Engineer: Our nanobody covers a helix and nearby loops on a histidine triad (HIT) family protein, a surface mixing acidic and nonpolar side chains.

The target is: MAEDCIFCRIVAGDIPGRIVAETDHAVAFLDANPLAPGHTLVVPREHYARLDEIPSDEAADLFGAVHDITDSVEAAVDADAVSIGINDGEAAGQEVPHTHVHLVPRFEGDGGGPFHAINPNSEQPSDAELDEIADAIRDA

The starting binder is: QLQLVESGGGLVQAGGSMRLSCAASGTYKFVSMGWHRQAPGKQRELVAKIVFSKILYDDSVKGRFTISRDNTKNTVYLQMNSLKVEDTAVYYCAARIIEDARKKYWGQGTQVTVSS

The two are predicted to dock like this:
């Protein structure tokens, strides 16, 4: 448990959090600066900065918790949908170095964008380049 | 059990204004209160709703319609200005309460007819 991590302190009960669910390896609580009513964070109990640092069994439990609570978050605030995502790494905008899954309730007409808006300047790769990228991913 | 009663519908000329009211029975805490409408041959669609402190409008009514709530009277209002013939529909009050957030309660509806 990292002493300077605000999420570790919420999980430990050292500072207040609005906890809405818990599993063996995960805790869900409301975001203190929500993007929408019901904006919820699901975090591993242990301090892992990046997604790939989480042991497989704990990662499975984390995403199981996400799966299990999403419908409740959506229903509780009369939302039309939920955006689910992780900013994994500083370049993706991760501000707290403790992995956290965002559940952001969405409403028809809310003005928000989809994940498609992330990469405004991407070039379209050729079929051959796509094959090479796929091979590189498999071999990593 | 929560009951919702709409009032204020009727006939209005295009460019006119109308205010709908919806009174909720009992003493419930609300997740949301709002308005939907159903034009002939169309699906029922959201017009406006209040979700806790967040107010949402369908794009077709933004700037023309205003939703508000009077917590002391347990009533939600829809102020409709600059009405168009396309706004002609049956308007339904809808709500969800905290005690049963998965259930959506509906009023009986009130007809709004906008004449050219």
């Amino acid at each position: 448990m990292a002493e300077d991590c605000i999420f570790c302190r919420i999980v430990a009960g050292d500072i207040p959090g609005r906890i809405v669910a818990e599993t063996d390896h995960a805790v869900a609580f409301l975001d203190a600066n929500p993007l929408a009513p019901g904006h919820t964070l699901v975090v591993p109990r242990e301090h892992y900065a990046r997604l790939d640092e989480i042991p497989s069994d704990e990662a499975a439990d984390l995403f199981g918790a996400v799966h299990d609570i999403t419908d409740s978050v959506e229903a509780a605030v009369d939302a039309d949908a939920v955006s689910i995502g992780i900013n994994d790494g500083e370049a993706a905008g991760q501000e707290v170095p403790h992995t956290h899954v965002h559940l952001v309730p969405r409403f028809e007409g809310d003005g928000g964008g989809p994940f498609h808006a992330i990469n405004p300047n991407s070039e379209q790769p050729s079929d051959a380049e796509l094959d090479e990228i796929a091979d590189a991913i498999r071999d990593a | 059990q929560l009951q919702l009663v709409e009032s204020g519908g009727g006939l209005v000329q295009a460019g006119g204004s109308m205010r709908l009211s919806c009174a909720a029975s009992g003493t419930y805490k609300f997740v949301s209160m709002g308005w939907h409408r159903q034009a002939p041959g169309k699906q029922r669609e959201l017009v406006a709703k209040i979700v806790f402190s967040k107010i949402l409008y369908d794009d077709s009514v933004k700037g023309r319609f205003t939703i508000s709530r009077d917590n002391t009277k347990n009533t939600v209002y829809l102020q409709m200005n600059s009405l168009k013939v396309e706004d002609t529909a049956v308007y339904y009050c809808a709500a969800r309460i905290i005690e049963d957030a998965r259930k959506k309660y509906w009023g009986q509806g009130t007809q709004v007819t906008v004449s050219s």

Analyst: All structures and binding outcomes here are computed, not measured. Numbering runs sequentially along each chain, without an antibody scheme.

Engineer: Is S32H with R96K an upgrade or a downgrade for binding?

Analyst: A predicted downgrade. In the starting binder, our first template, Ser32 in CDR1 hydrogen-bonds to target Asp78, and Arg96 in CDR3 forms a salt bridge with it. The variant has no reliable pose, and neither mutation can be blamed alone.

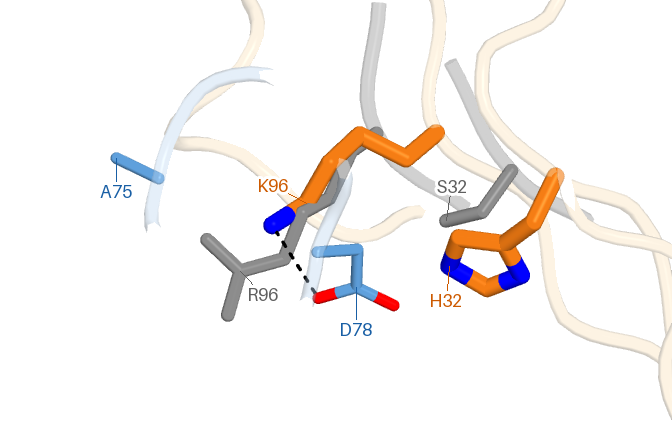
S32H and R96K near target Ala75 and Asp78, with old side chains gray, new ones orange and target residues blue. Throughout, dashed lines are the polar contacts of just the one model drawn; a bond that most other predictions lack is treated as absent in the text.

Engineer: True or false: Y57H with A101M would favor binding.

Analyst: False; predicted binding weakens. Binder Tyr57 in CDR2 only grazes target Gly109, as Ala101 in CDR3 does target Ala75 and Ala76. The variant's placement is uncertain, and these light contacts don't explain the loss.

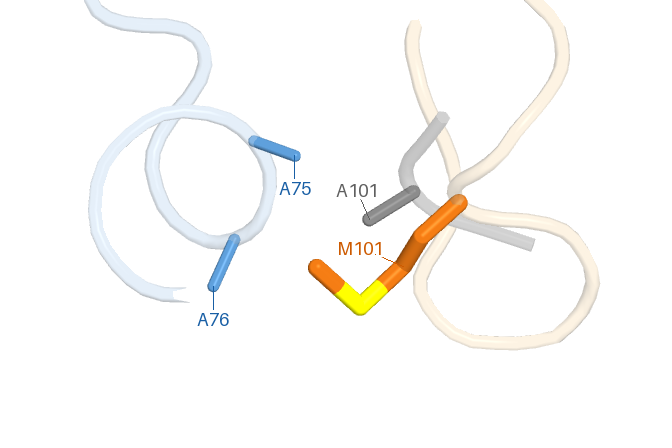
A101M overlaid on the template's pose, beside target Ala75 and Ala76.

Engineer: Should I prioritize K54L?

Analyst: Yes, predicted binding rises, and this becomes the template. Both side chains at this CDR2 position rest against target Pro37 and Phe107. Leucine probably suits that nonpolar patch because it covers it without bringing a charge.

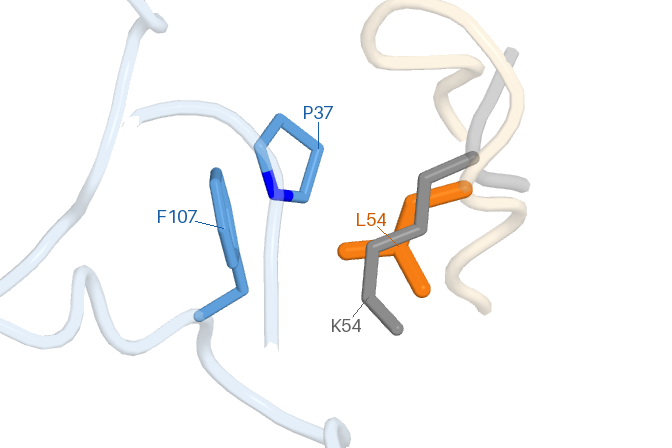
K54L beside target Pro37 and Phe107.

Engineer: Does L54E make a tighter or a looser binder?

Analyst: Much looser, in the prediction. No dependable pose emerges, but swapping leucine for a carboxylate beside target Pro37 and Phe107 plausibly sacrifices nonpolar contact and adds negative charge near an acidic surface.

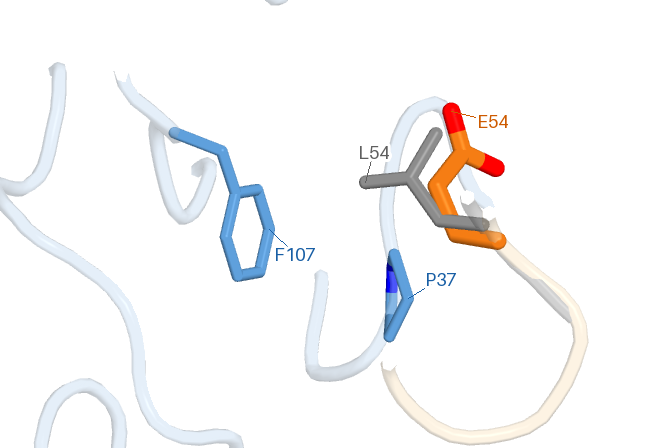
L54E beside target Pro37 and Phe107.

Engineer: Is R102M an upgrade or a downgrade?

Analyst: A large predicted downgrade. Binder Arg102 in CDR3 grips the target helix, pairing with Asp71, hydrogen-bonding to Ser72 and lying against Ala75. The variant cannot be placed confidently, but methionine's inability to replace those polar bonds is a likely cause.

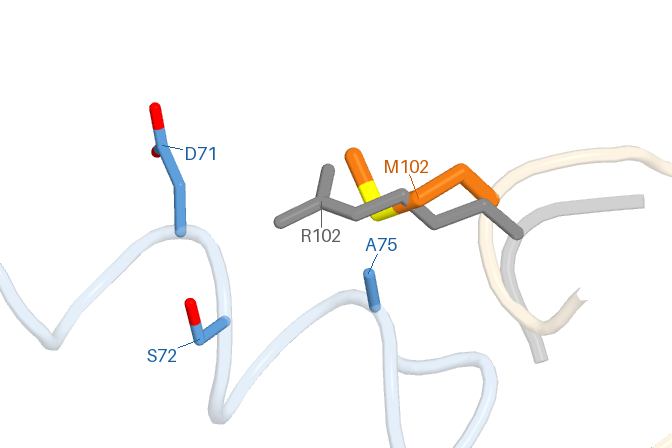
R102M near target Asp71, Ser72 and Ala75.

Engineer: True or false: D58R would favor binding.

Analyst: True, as modelled, so it joins the template. Binder Asp58 in CDR2 has no stable partner, whereas arginine forms a salt bridge with target Glu108. The binder's framework Leu46 also gains contact with that glutamate. Complementary charge probably explains the gain.

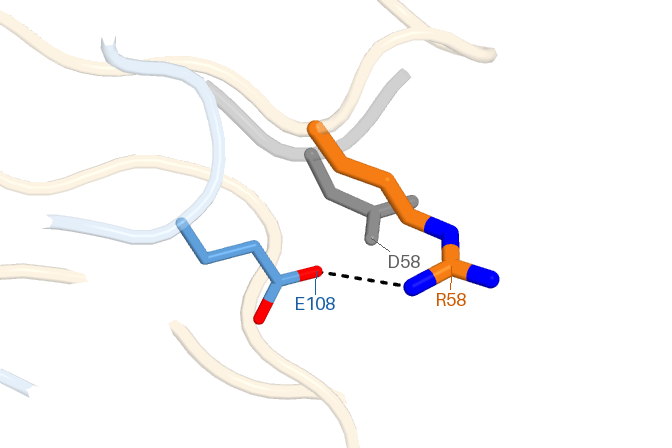
D58R beside target Glu108.

Engineer: Should I prioritize L54Y with R58D?

Analyst: No, predicted binding falls sharply. Binder Tyr54 meets target Ala36 and Pro37 instead of Pro37 and Phe107, though binder Lys49 picks up Phe107. Binder Asp58 puts a like charge near target Glu108, which loses its salt bridge and its contact with binder Leu46. Undoing D58R probably hurts; tyrosine's share is unclear.

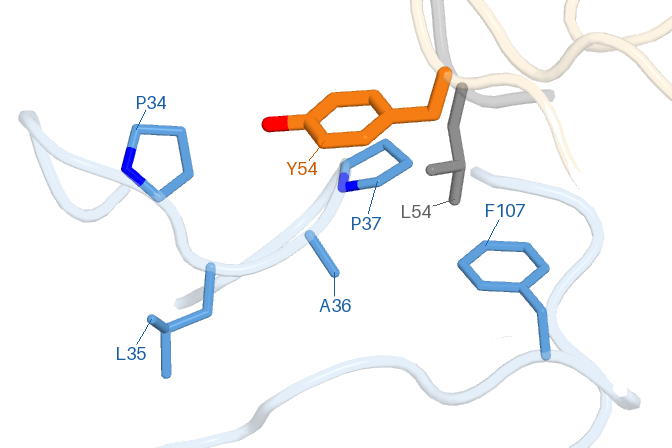
L54Y among target Pro34, Leu35, Ala36, Pro37 and Phe107.

Engineer: Is the variant with L56V and R96L tighter or looser?

Analyst: Far looser, by prediction. In CDR2, the shorter Val56 keeps target Phe107 but loses Asp110. Binder Leu96 still touches target Asp78 but cannot pair with its charge. Bonds gained from binder Lys49 to target Asp80 and binder Arg102 to target Ser72 apparently don't compensate. Either mutation could dominate.

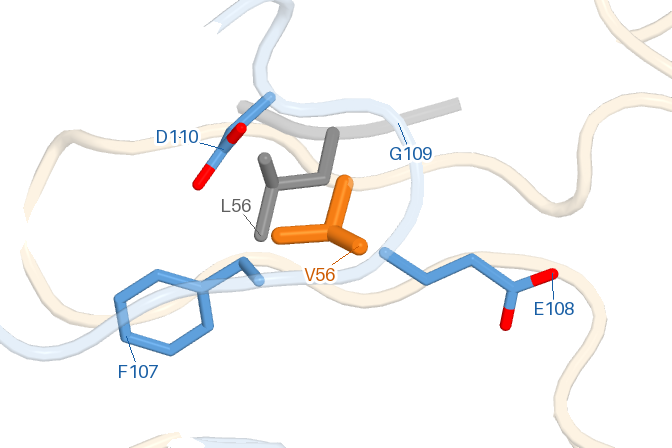
L56V beside target Phe107, Glu108, Gly109 and Asp110.

Engineer: Is L54Y with A101P an upgrade or a downgrade?

Analyst: A computed downgrade. Binder position 54 still meets target Pro37 and Phe107, and position 101 still meets target Ala76, so the contacts leave the decline unexplained.

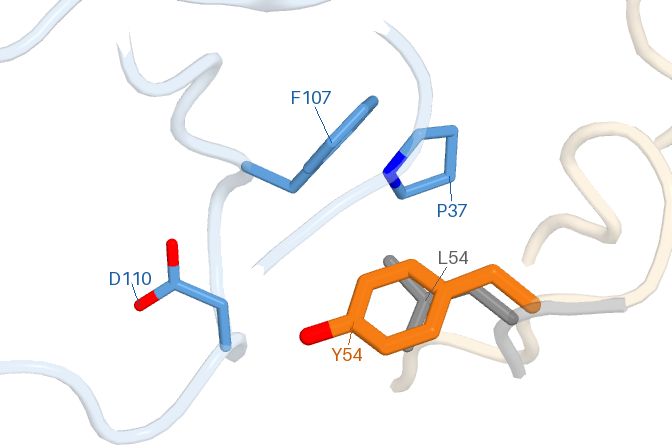
L54Y near target Pro37, Phe107 and Asp110.

Engineer: True or false: K104R would favor binding.

Analyst: False; predicted binding is about the same, so the template keeps lysine. This CDR3 position goes from brushing target Asp78 to forming a salt bridge with it. Binder Lys49 and Arg96 already pair with that aspartate, so another charge may add little.

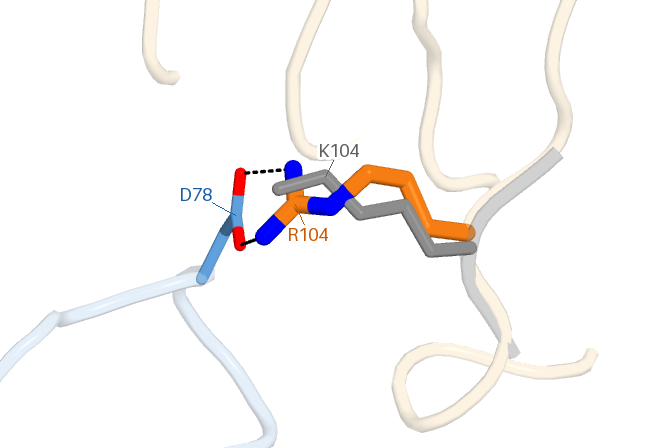
K104R beside target Asp78.

Engineer: Does S32G deserve priority?

Analyst: No, expected binding drops steeply. Binder Ser32 nestles against target Asp78 and hydrogen-bonds to it, while glycine makes no lasting contact. The small hydroxyl seems important, though glycine may also loosen the backbone.

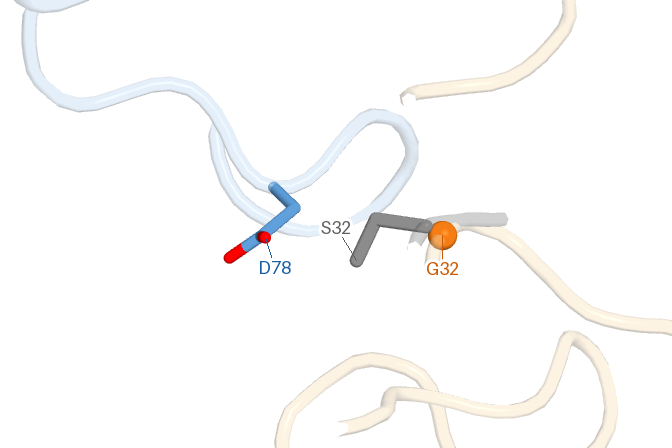
S32G beside target Asp78.

Engineer: Tighter or looser with V51Y?

Analyst: Much looser, as computed. Binder Val51 in CDR2 sits against target Pro37 and Phe107. Tyrosine may be too bulky there, although no trustworthy pose confirms that.

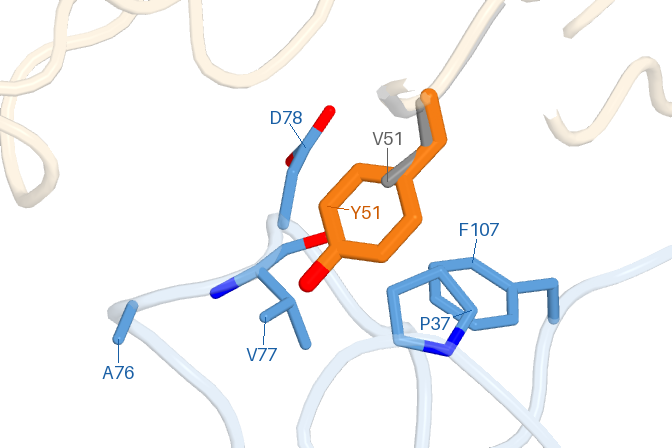
V51Y overlaid on the template's pose, among target Pro37, Ala76, Val77, Asp78 and Phe107.

Engineer: Is R96K with A101V an upgrade or a downgrade?

Analyst: A predicted upgrade, and both enter the template. Binder Lys96 keeps the salt bridge to target Asp78 and adds a hydrogen bond to the backbone of Ala75. Binder Val101 covers target Ala75 as well as Ala76, and binder Lys104 now pairs with target Asp78. The credit can't be divided, but R96K is evidently tolerable here, casting suspicion on S32H in the earlier pair.

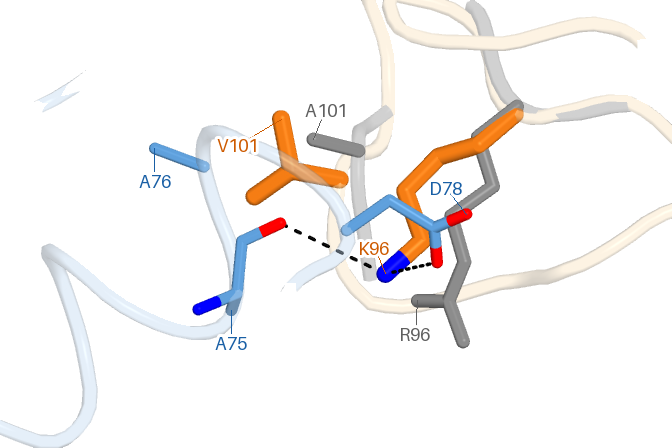
R96K and A101V near target Ala75, Ala76 and Asp78.

Engineer: True or false: V101S would favor binding.

Analyst: False; it is predicted to disfavor binding. Serine only skims target Ala75 and Ala76, where valine fits closely, suggesting that these alanines prefer a nonpolar partner.

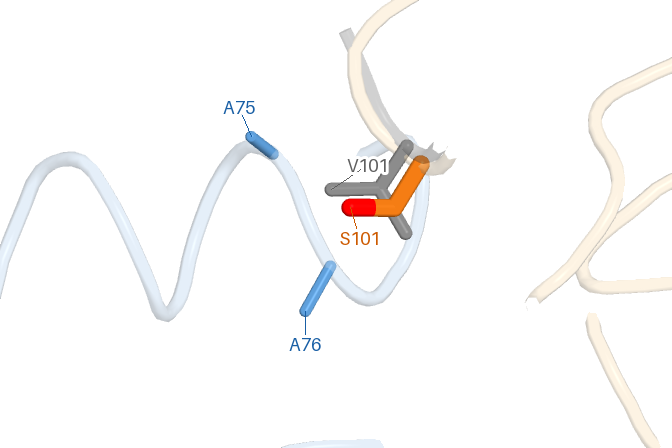
V101S beside target Ala75 and Ala76.

Engineer: Should I prioritize K96W?

Analyst: No, modelled binding falls a long way. Tryptophan lies against target Ala75 and Asp78 but loses lysine's hydrogen bond and salt bridge. As with leucine here, contact alone seems a poor substitute for charge.

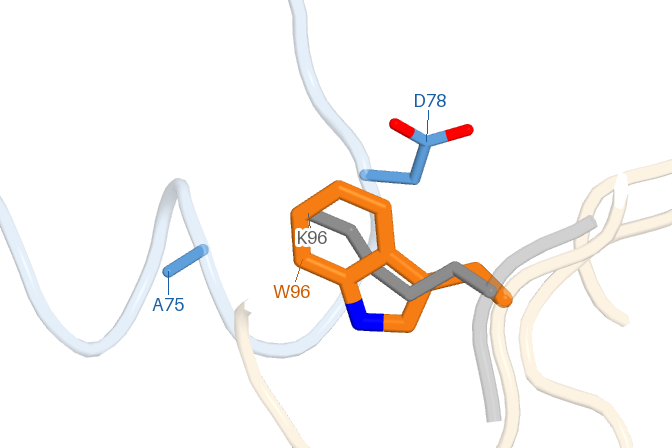
K96W beside target Ala75 and Asp78.

Engineer: Which design comes out best overall?

Analyst: The one carrying K54L, D58R, R96K and A101V. Its predicted binding is far better than the starting binder's, and its interface is modelled with confidence.

Its sequence is: QLQLVESGGGLVQAGGSMRLSCAASGTYKFVSMGWHRQAPGKQRELVAKIVFSLILYRDSVKGRFTISRDNTKNTVYLQMNSLKVEDTAVYYCAAKIIEDVRKKYWGQGTQVTVSS

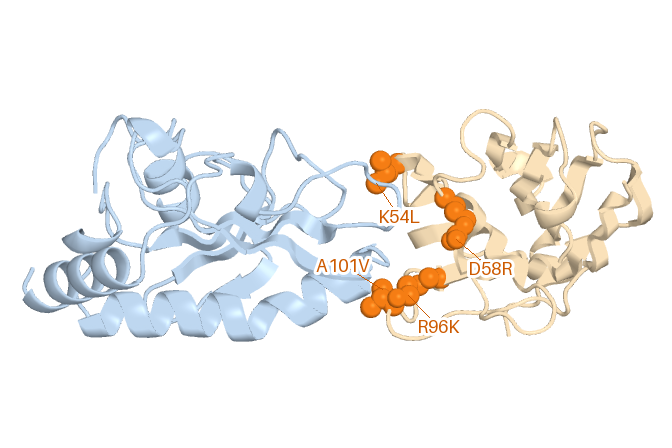
The final complex, with the target pale blue, the binder pale orange and the side chains changed by K54L, D58R, R96K and A101V as orange spheres.

Engineer: What does this target want from a binder?

Analyst: The predictions favor positive or hydrogen-bonding partners for its acids. Target Asp78 is central, held by binder Ser32, Lys49, Lys96 and Lys104. Binder Arg102 pairs with target Asp71, and binder Arg58 with target Glu108.

They also favor modestly sized aliphatic side chains on the nonpolar patches: binder Val51, Leu54 and Leu56 over the target's Pro37 and Phe107 patch, and binder Val101 on target Ala75 and Ala76. Binder Val31 and Phe52 cover target Val77, though no variant tests them.

In the binder, they argue against acids at 54 or 58, uncharged replacements at 96 or 102, tyrosine at 51, glycine at 32 and serine at 101. An extra salt bridge to an already well-paired acid need not improve predicted binding.